Researcher: The target is the McjB C-terminal domain-containing protein from Bacillales, named after a microcin J25-processing protein: MVLILQKVKTLVSLDSRKRKMLNEAFFYLAWARILKIIPFKKLAPSLGIQMEETTLENIRENRETLQNVSDVIHIMSIYTFWESQCLVKAIAGMKMLQKRRIESTLYFGTAKDEEGKMIAHAWLRSGAFYVTGVEGMEKFTVVTKFANRIIDKEIRGNNDENQ

The starting binder is this nanobody: QVQLVESGGGLVQPRGSLRLSCAASGFTVRIHEMSWYRQAPGKEREMVSTIYGLSGKTNYSDSVKGRFTISRDNAKNTVYLHMNSLKPEDTAVYYCNAFIPRATPWGQGTQVTVSS

Backbone model:
Amino acid sequence: MVLILQKVKTLVSLDSRKRKMLNEAFFYLAWARILKIIPFKKLAPSLGIQMEETTLENIRENRETLQNVSDVIHIMSIYTFWESQCLVKAIAGMKMLQKRRIESTLYFGTAKDEEGKMIAHAWLRSGAFYVTGVEGMEKFTVVTKFANRIIDKEIRGNNDENQ
Amino acid sequence: QVQLVESGGGLVQPRGSLRLSCAASGFTVRIHEMSWYRQAPGKEREMVSTIYGLSGKTNYSDSVKGRFTISRDNAKNTVYLHMNSLKPEDTAVYYCNAFIPRATPWGQGTQVTVSS
Repeated sequence: MVLILQKVKTLVSLDSRKRKMLNEAFFYLAWARILKIIPFKKLAPSLGIQMEETTLENIRENRETLQNVSDVIHIMSIYTFWESQCLVKAIAGMKMLQKRRIESTLYFGTAKDEEGKMIAHAWLRSGAFYVTGVEGMEKFTVVTKFANRIIDKEIRGNNDENQ
Repeated sequence: QVQLVESGGGLVQPRGSLRLSCAASGFTVRIHEMSWYRQAPGKEREMVSTIYGLSGKTNYSDSVKGRFTISRDNAKNTVYLHMNSLKPEDTAVYYCNAFIPRATPWGQGTQVTVSS
């Protein structure tokens, strides 16, 4: 009860712009969770170009947007009634950045826990900024990665490619 | 706990040299964008230099190109600003900044004063 009231107070205290981004994060987290129902083999092409990476340098103009996307994914993943796994957060973050025409790289890696059992982790990077999943990522070995590059609409004419 | 601690400021003569240090804790310098900023009295804080995470590429403001060098020691989790050919115009408080998720850490700053 007290935690729920504190969560509500946090949400209503945010400015209108941040609340709109939180609503967006809610929908993308839900959508990404639904995407996990399909086999990864079918999901993978939608994540970007496999085994490629985007630039490792940030554009200064994107700093506020990157921070906001990371914040709202983090806040919403805590405050929703379902658990958001690392892959779900990474996909949601990727889609929010794609909508804002910011490229990103999604990583999927594995490691062994202290008992020798295989564990997995996913994280999202844009430039030198880790939008989701930075905690503990160094212990994981990258198994696959996907570069989500921004397609130039003006060069390719007026088509409706969405990614 | 994420923390940045600057050191190495002081009083120096024109055309002198100084090395600033920024010790980071709670995150890994090697993979993140690290920057030096400065703020002179009555002016806005301005970017001086940036070093990008894994690429290690550097960037400098026009006013310091060729005189200042940003570097890092990943084993010590520390970023440096090597300042050469110092001018009175370089007098400011110098701040270290990290661009990391859910935080905008700044150090408390270190004063650099270039006397005439």

With residues numbered sequentially along each chain, not by an antibody scheme, where does it sit?

Modeller: It covers a target helix carrying R60, R63, L66, Q67 and H74, the loop at L56 to N58, and a strand with F129 and Y130. All structures and outcomes here come from a structure prediction model, with no experimental confirmation. Each step mutates the parent sequence, meaning the best binder so far.

Researcher: Start with I31V/I100N/R102Y. Binder I31 rests on target Y130, and the I100 and R102 backbones hydrogen-bond to target Q67. R102 also meets target H74 and forms a salt bridge with E135.

Modeller: Predicted affinity is far lower, and no reliable pose emerges. Tyrosine cannot keep the salt bridge, which may matter, but the mutations cannot be judged separately.

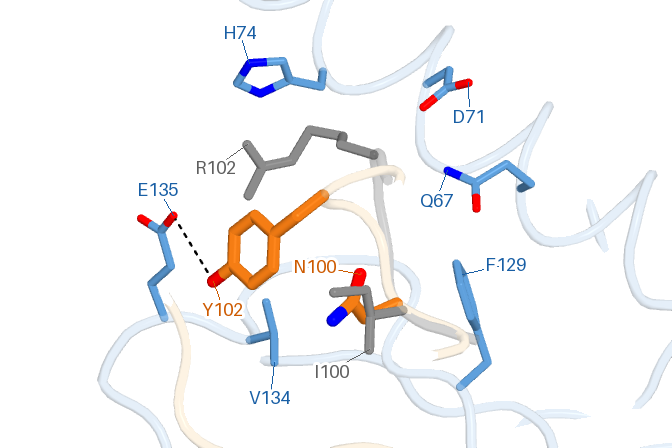
R102Y and I100N near target Q67, H74 and E135, with old side chains gray, new ones orange and target residues blue. Each close-up shows one of several predicted models, with close polar atoms joined by dashes; the text counts only contacts that most of the models share.

Researcher: What about I31L/S55L/R102F? Besides those contacts at 31 and 102, it involves binder S55, which lies against target L56.

Modeller: It ranks far worse, with its placement uncertain. Again a neutral ring replaces the arginine facing target E135, a plausible shared cause.

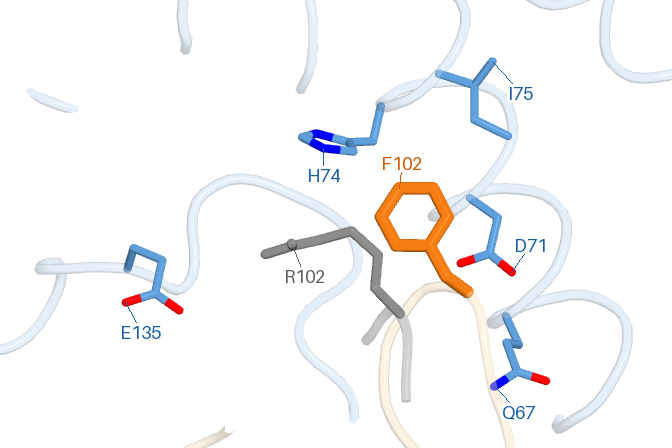
R102F beside target Q67, H74 and E135.

Researcher: Take H32Y/F99Y/R102N. Binder H32 grazes target A128, Y130 and V134, while binder F99 nestles among target N58, R63, L66 and F129.

Modeller: This is a much poorer predicted binder, without a convincing pose. The arginine is gone again, and the added hydroxyl at 99 may be hard to accommodate in a partly nonpolar pocket.

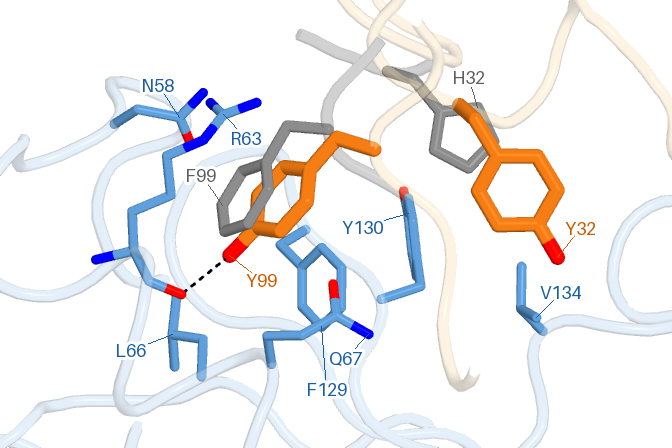
F99Y and H32Y with target R63, L66, F129 and Y130.

Researcher: And E33M/G53K/F99L? Along with the pocket residue, it changes binder E33, which hydrogen-bonds to target N58 and pairs with R63, and binder G53, which brushes target A128.

Modeller: Predicted affinity decreases sharply, and the complex is poorly defined. Methionine has no charge to offer target R63, and leucine may underfill the pocket.

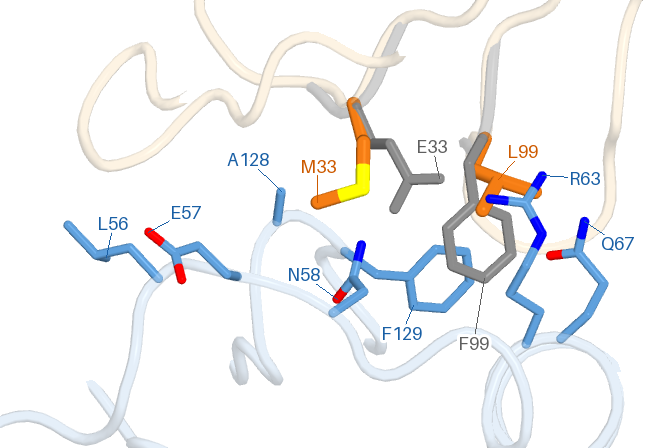
F99L and E33M, overlaid on the parent pose, near target N58, R63 and F129.

Researcher: How does E33Q/G53D fare, changing two of those positions while leaving F99?

Modeller: It is predicted to be severely damaging, leaving no dependable pose. Glutamine keeps glutamate's shape but loses its charge, so the salt bridge may be important. Equally, position 53 may need glycine's small size or flexibility.

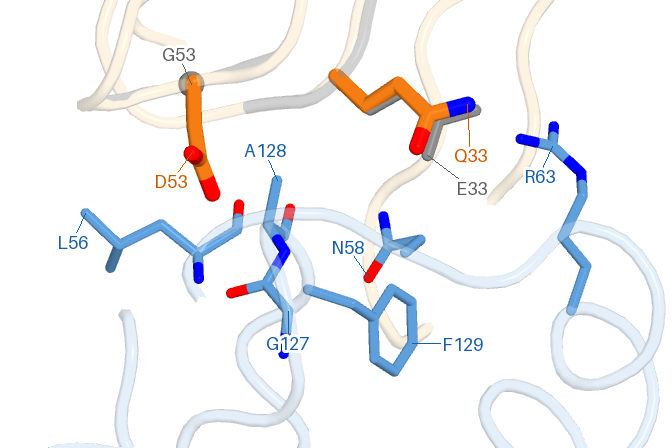
E33Q and G53D, overlaid on the parent pose, near target N58, R63 and A128.

Researcher: Consider H32F/N97Y/F99Y. Binder N97 hydrogen-bonds to target R63, the same arginine that binder F99 leans on.

Modeller: It ranks much worse and cannot be placed with confidence. Larger residues at 97 and 99 could crowd that arginine, though H32F may contribute too.

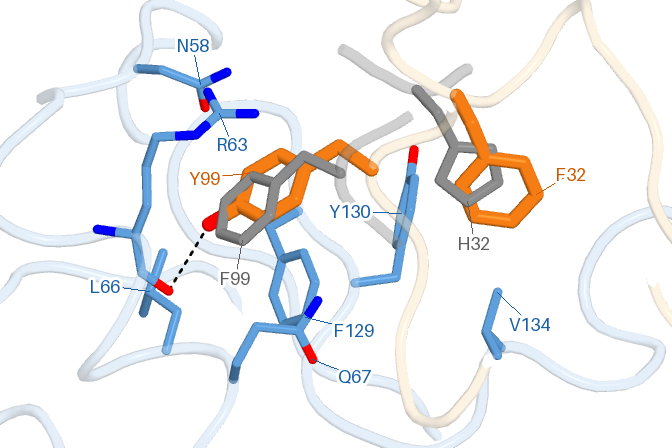
F99Y and H32F among target R63, L66, F129 and Y130.

Researcher: What happens with T50S/F99W/P101R? Binder T50 lightly touches target R60, and binder P101 joins F99 in covering target F129.

Modeller: Predicted affinity is much lower, with no trustworthy pose. Tryptophan may be too large for the pocket, and removing proline may loosen the binder's CDR3 loop.

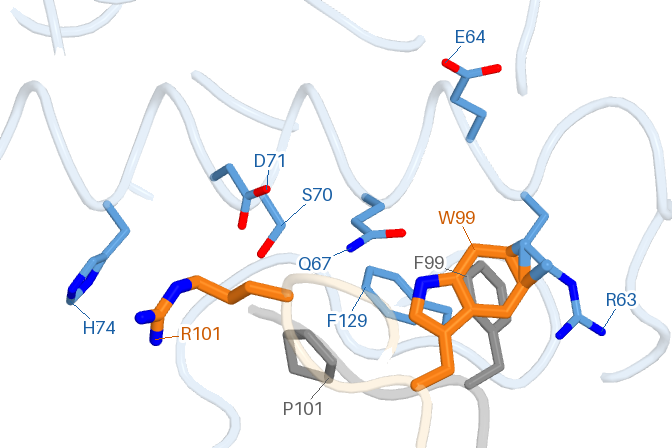
F99W and P101R near target R63, Q67 and F129.

Researcher: Next is Y52F/A103N. Binder Y52 lies against target E57 and N58, and the A103 backbone hydrogen-bonds to target Q67.

Modeller: Predicted affinity increases, and this becomes the parent sequence. F52 keeps the ring's contacts and adds target A128, while N103 retains the backbone bond. Elsewhere, binder Y37 loses its hydrogen bond to target R60. Dropping the hydroxyl may let the ring settle against the nonpolar alanine, but either mutation could supply the gain.

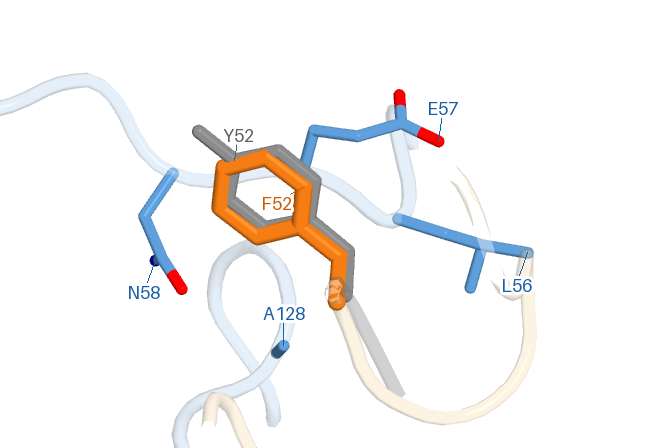
Y52F beside target E57, N58 and A128.

Researcher: From that parent, what does L54V/P101R/T104R do? Binder L54 skims target L56 and Y130, P101 rests on target F129, and T104 just reaches target Q67.

Modeller: It ranks far worse. V54 contacts target L56, R101 meets target V134 instead of F129, and R104 lies near the positive target R63. Binder R102 gains target D71, but binder I31, F52 and K57 lose their packing with target Y130, N58 and E57, respectively. Charge repulsion and the missing proline may shift the whole interface.

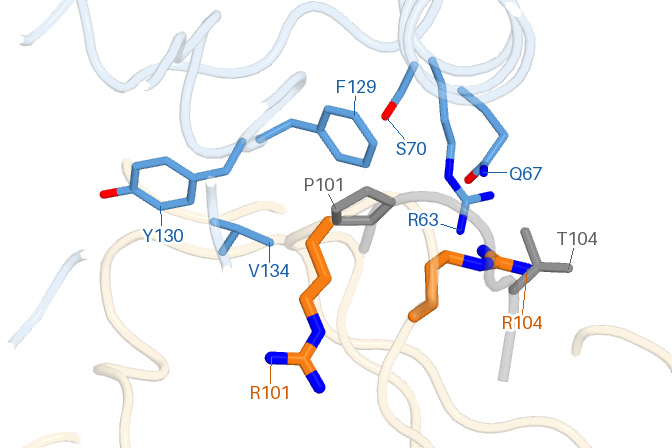
P101R and T104R with target R63, F129 and V134.

Researcher: And F52R/R102K? In this parent, F52 touches target E57, N58 and A128, and R102 leans on target H74.

Modeller: The pair is predicted to be highly damaging, and the pose is unresolved. Arginine may not reproduce the ring's packing, even beside a glutamate. Lysine keeps the charge at 102 but lacks the flat guanidinium group that could suit a histidine neighbour.

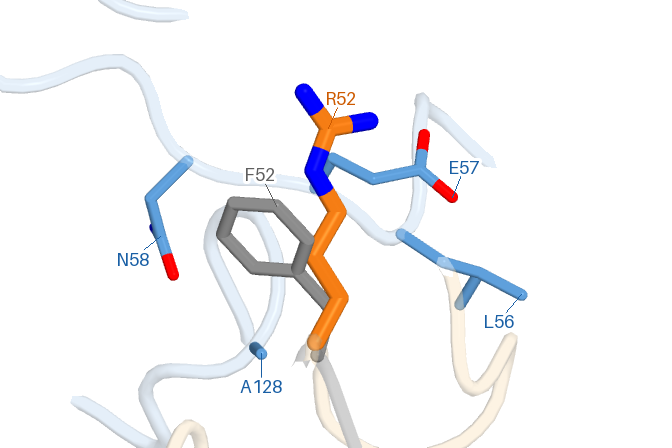
F52R, overlaid on the parent pose, near target E57, N58 and A128.

Researcher: What of F99L/R102F, at the pocket and the contact with target H74?

Modeller: Predicted affinity decreases steeply, with no credible placement. Both mutations appear in earlier poor variants, which suggests that at least one of the original side chains is needed.

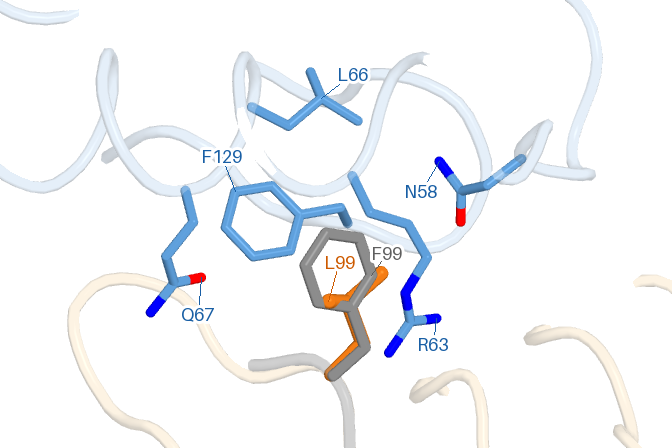
F99L, overlaid on the parent pose, among target N58, R63, L66 and F129.

Researcher: Take T28H/S55Y/P101W. Binder T28 grazes target E138, S55 touches target L56 and now hydrogen-bonds to E57, and P101 sits on target F129.

Modeller: That is a far poorer predicted binder, lacking a reliable pose. Each replacement is bulkier, so crowding is plausible, as is loss of the serine's hydrogen bond.

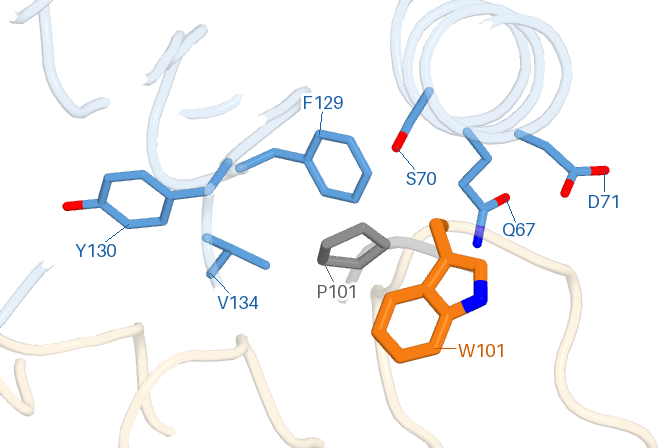
P101W near target Q67, F129 and V134.

Researcher: How about K57R/F99L? Binder K57 lies along target E57, and F99 occupies its pocket.

Modeller: Predicted affinity is far lower. Binder R57 forms a salt bridge with target E57, while binder S55 loses its bond to that glutamate. L99 still touches target R63 and F129 but no longer N58 or L66. This supports the idea of an underfilled pocket, although K57R may share the blame.

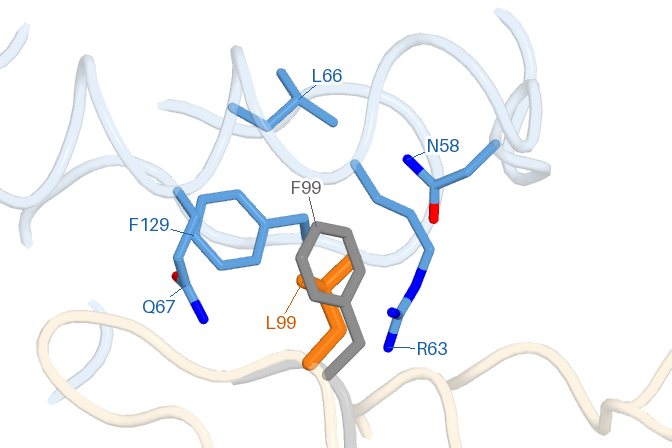
F99L with target N58, R63, L66 and F129.

Researcher: Consider I31L/L54R/T104A. Binder I31 rests on target Y130, L54 has glancing contacts with target L56 and Y130, and T104 brushes target Q67.

Modeller: It ranks better and becomes the parent sequence. R54 forms a salt bridge with target E53, lies against L56 and hydrogen-bonds to Y107, despite the nearby positive charge of target R125. L31 now meets target E138, and A104 has no lasting contact. Binder T28 gains a hydrogen bond to target E138, and binder Y37 recovers its bond to target R60. Arginine's reach to new polar partners is a likely contributor, but no variant isolates it.

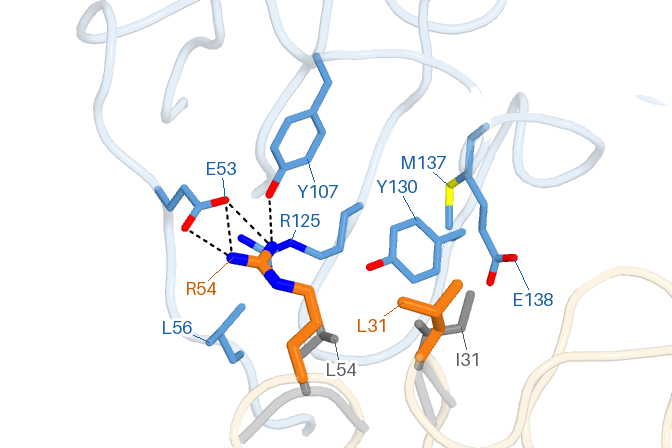
I31L and L54R with target E53, L56, Y107, R125 and E138.

Researcher: What does E33D/N97D do to that parent? Both original residues engage target R63, and E33 also bonds to target N58.

Modeller: Predicted affinity decreases greatly, and no pose is dependable. Negative charge alone seems insufficient: aspartate at 33 may be too short, and two carboxylates near one arginine may repel each other.

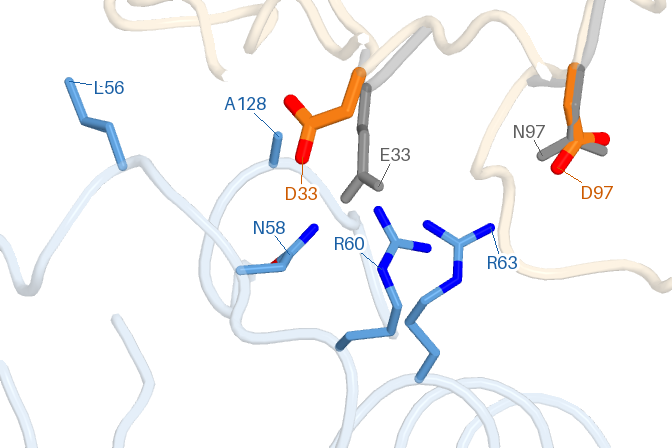
E33D and N97D, overlaid on the parent pose, near target N58, R60 and R63.

Researcher: And L31P/G53F? Binder L31 contacts target E138, and G53 just reaches target A128.

Modeller: It ranks much worse, with an uncertain pose. Proline could distort the binder's CDR1 loop, and a ring may not fit where glycine sits.

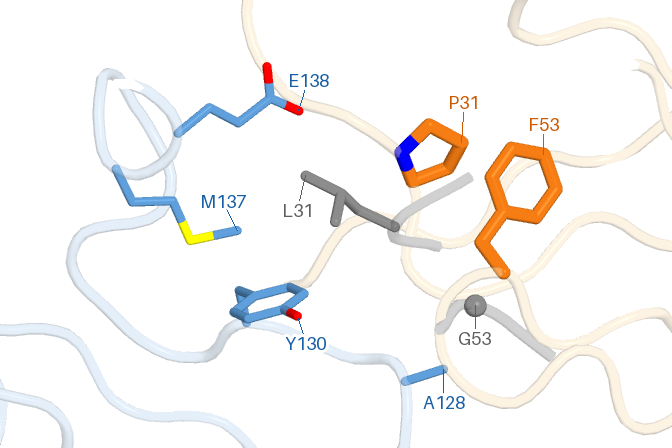
L31P and G53F, overlaid on the parent pose, near target A128, Y130 and E138.

Researcher: Which design is best overall?

Modeller: The one carrying I31L/Y52F/L54R/A103N/T104A, which has higher predicted affinity than the start and a confidently modelled interface: QVQLVESGGGLVQPRGSLRLSCAASGFTVRLHEMSWYRQAPGKEREMVSTIFGRSGKTNYSDSVKGRFTISRDNAKNTVYLHMNSLKPEDTAVYYCNAFIPRNAPWGQGTQVTVSS

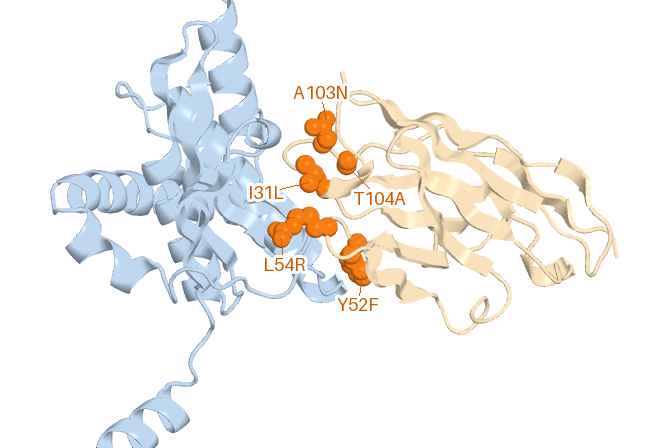
The final complex, with the target pale blue, the binder pale orange and side chains that differ from the start as orange spheres.

Researcher: What does this target want from a binder?

Modeller: The predictions favor surrounding target R63 with a glutamate at binder position 33, a neutral amide at 97 and a phenylalanine at 99 that also reaches target N58, L66 and F129. They favor proline at 101 against target F129, and arginine at 102 for target H74 and E135.

In CDR2, the preferred set is phenylalanine at 52, glycine at 53, arginine at 54 reaching target E53 and Y107, and serine at 55 and lysine at 57 along target E57. Binder T28 and L31 meet target E138, while binder Y37, M47 and T50 gather around target R60.

Because mutations come in groups, the warnings are inferences. Avoid resizing F99, neutralizing or shortening E33, replacing P101 or R102, giving position 53 a side chain, or putting positive charge at 104 beside target R63.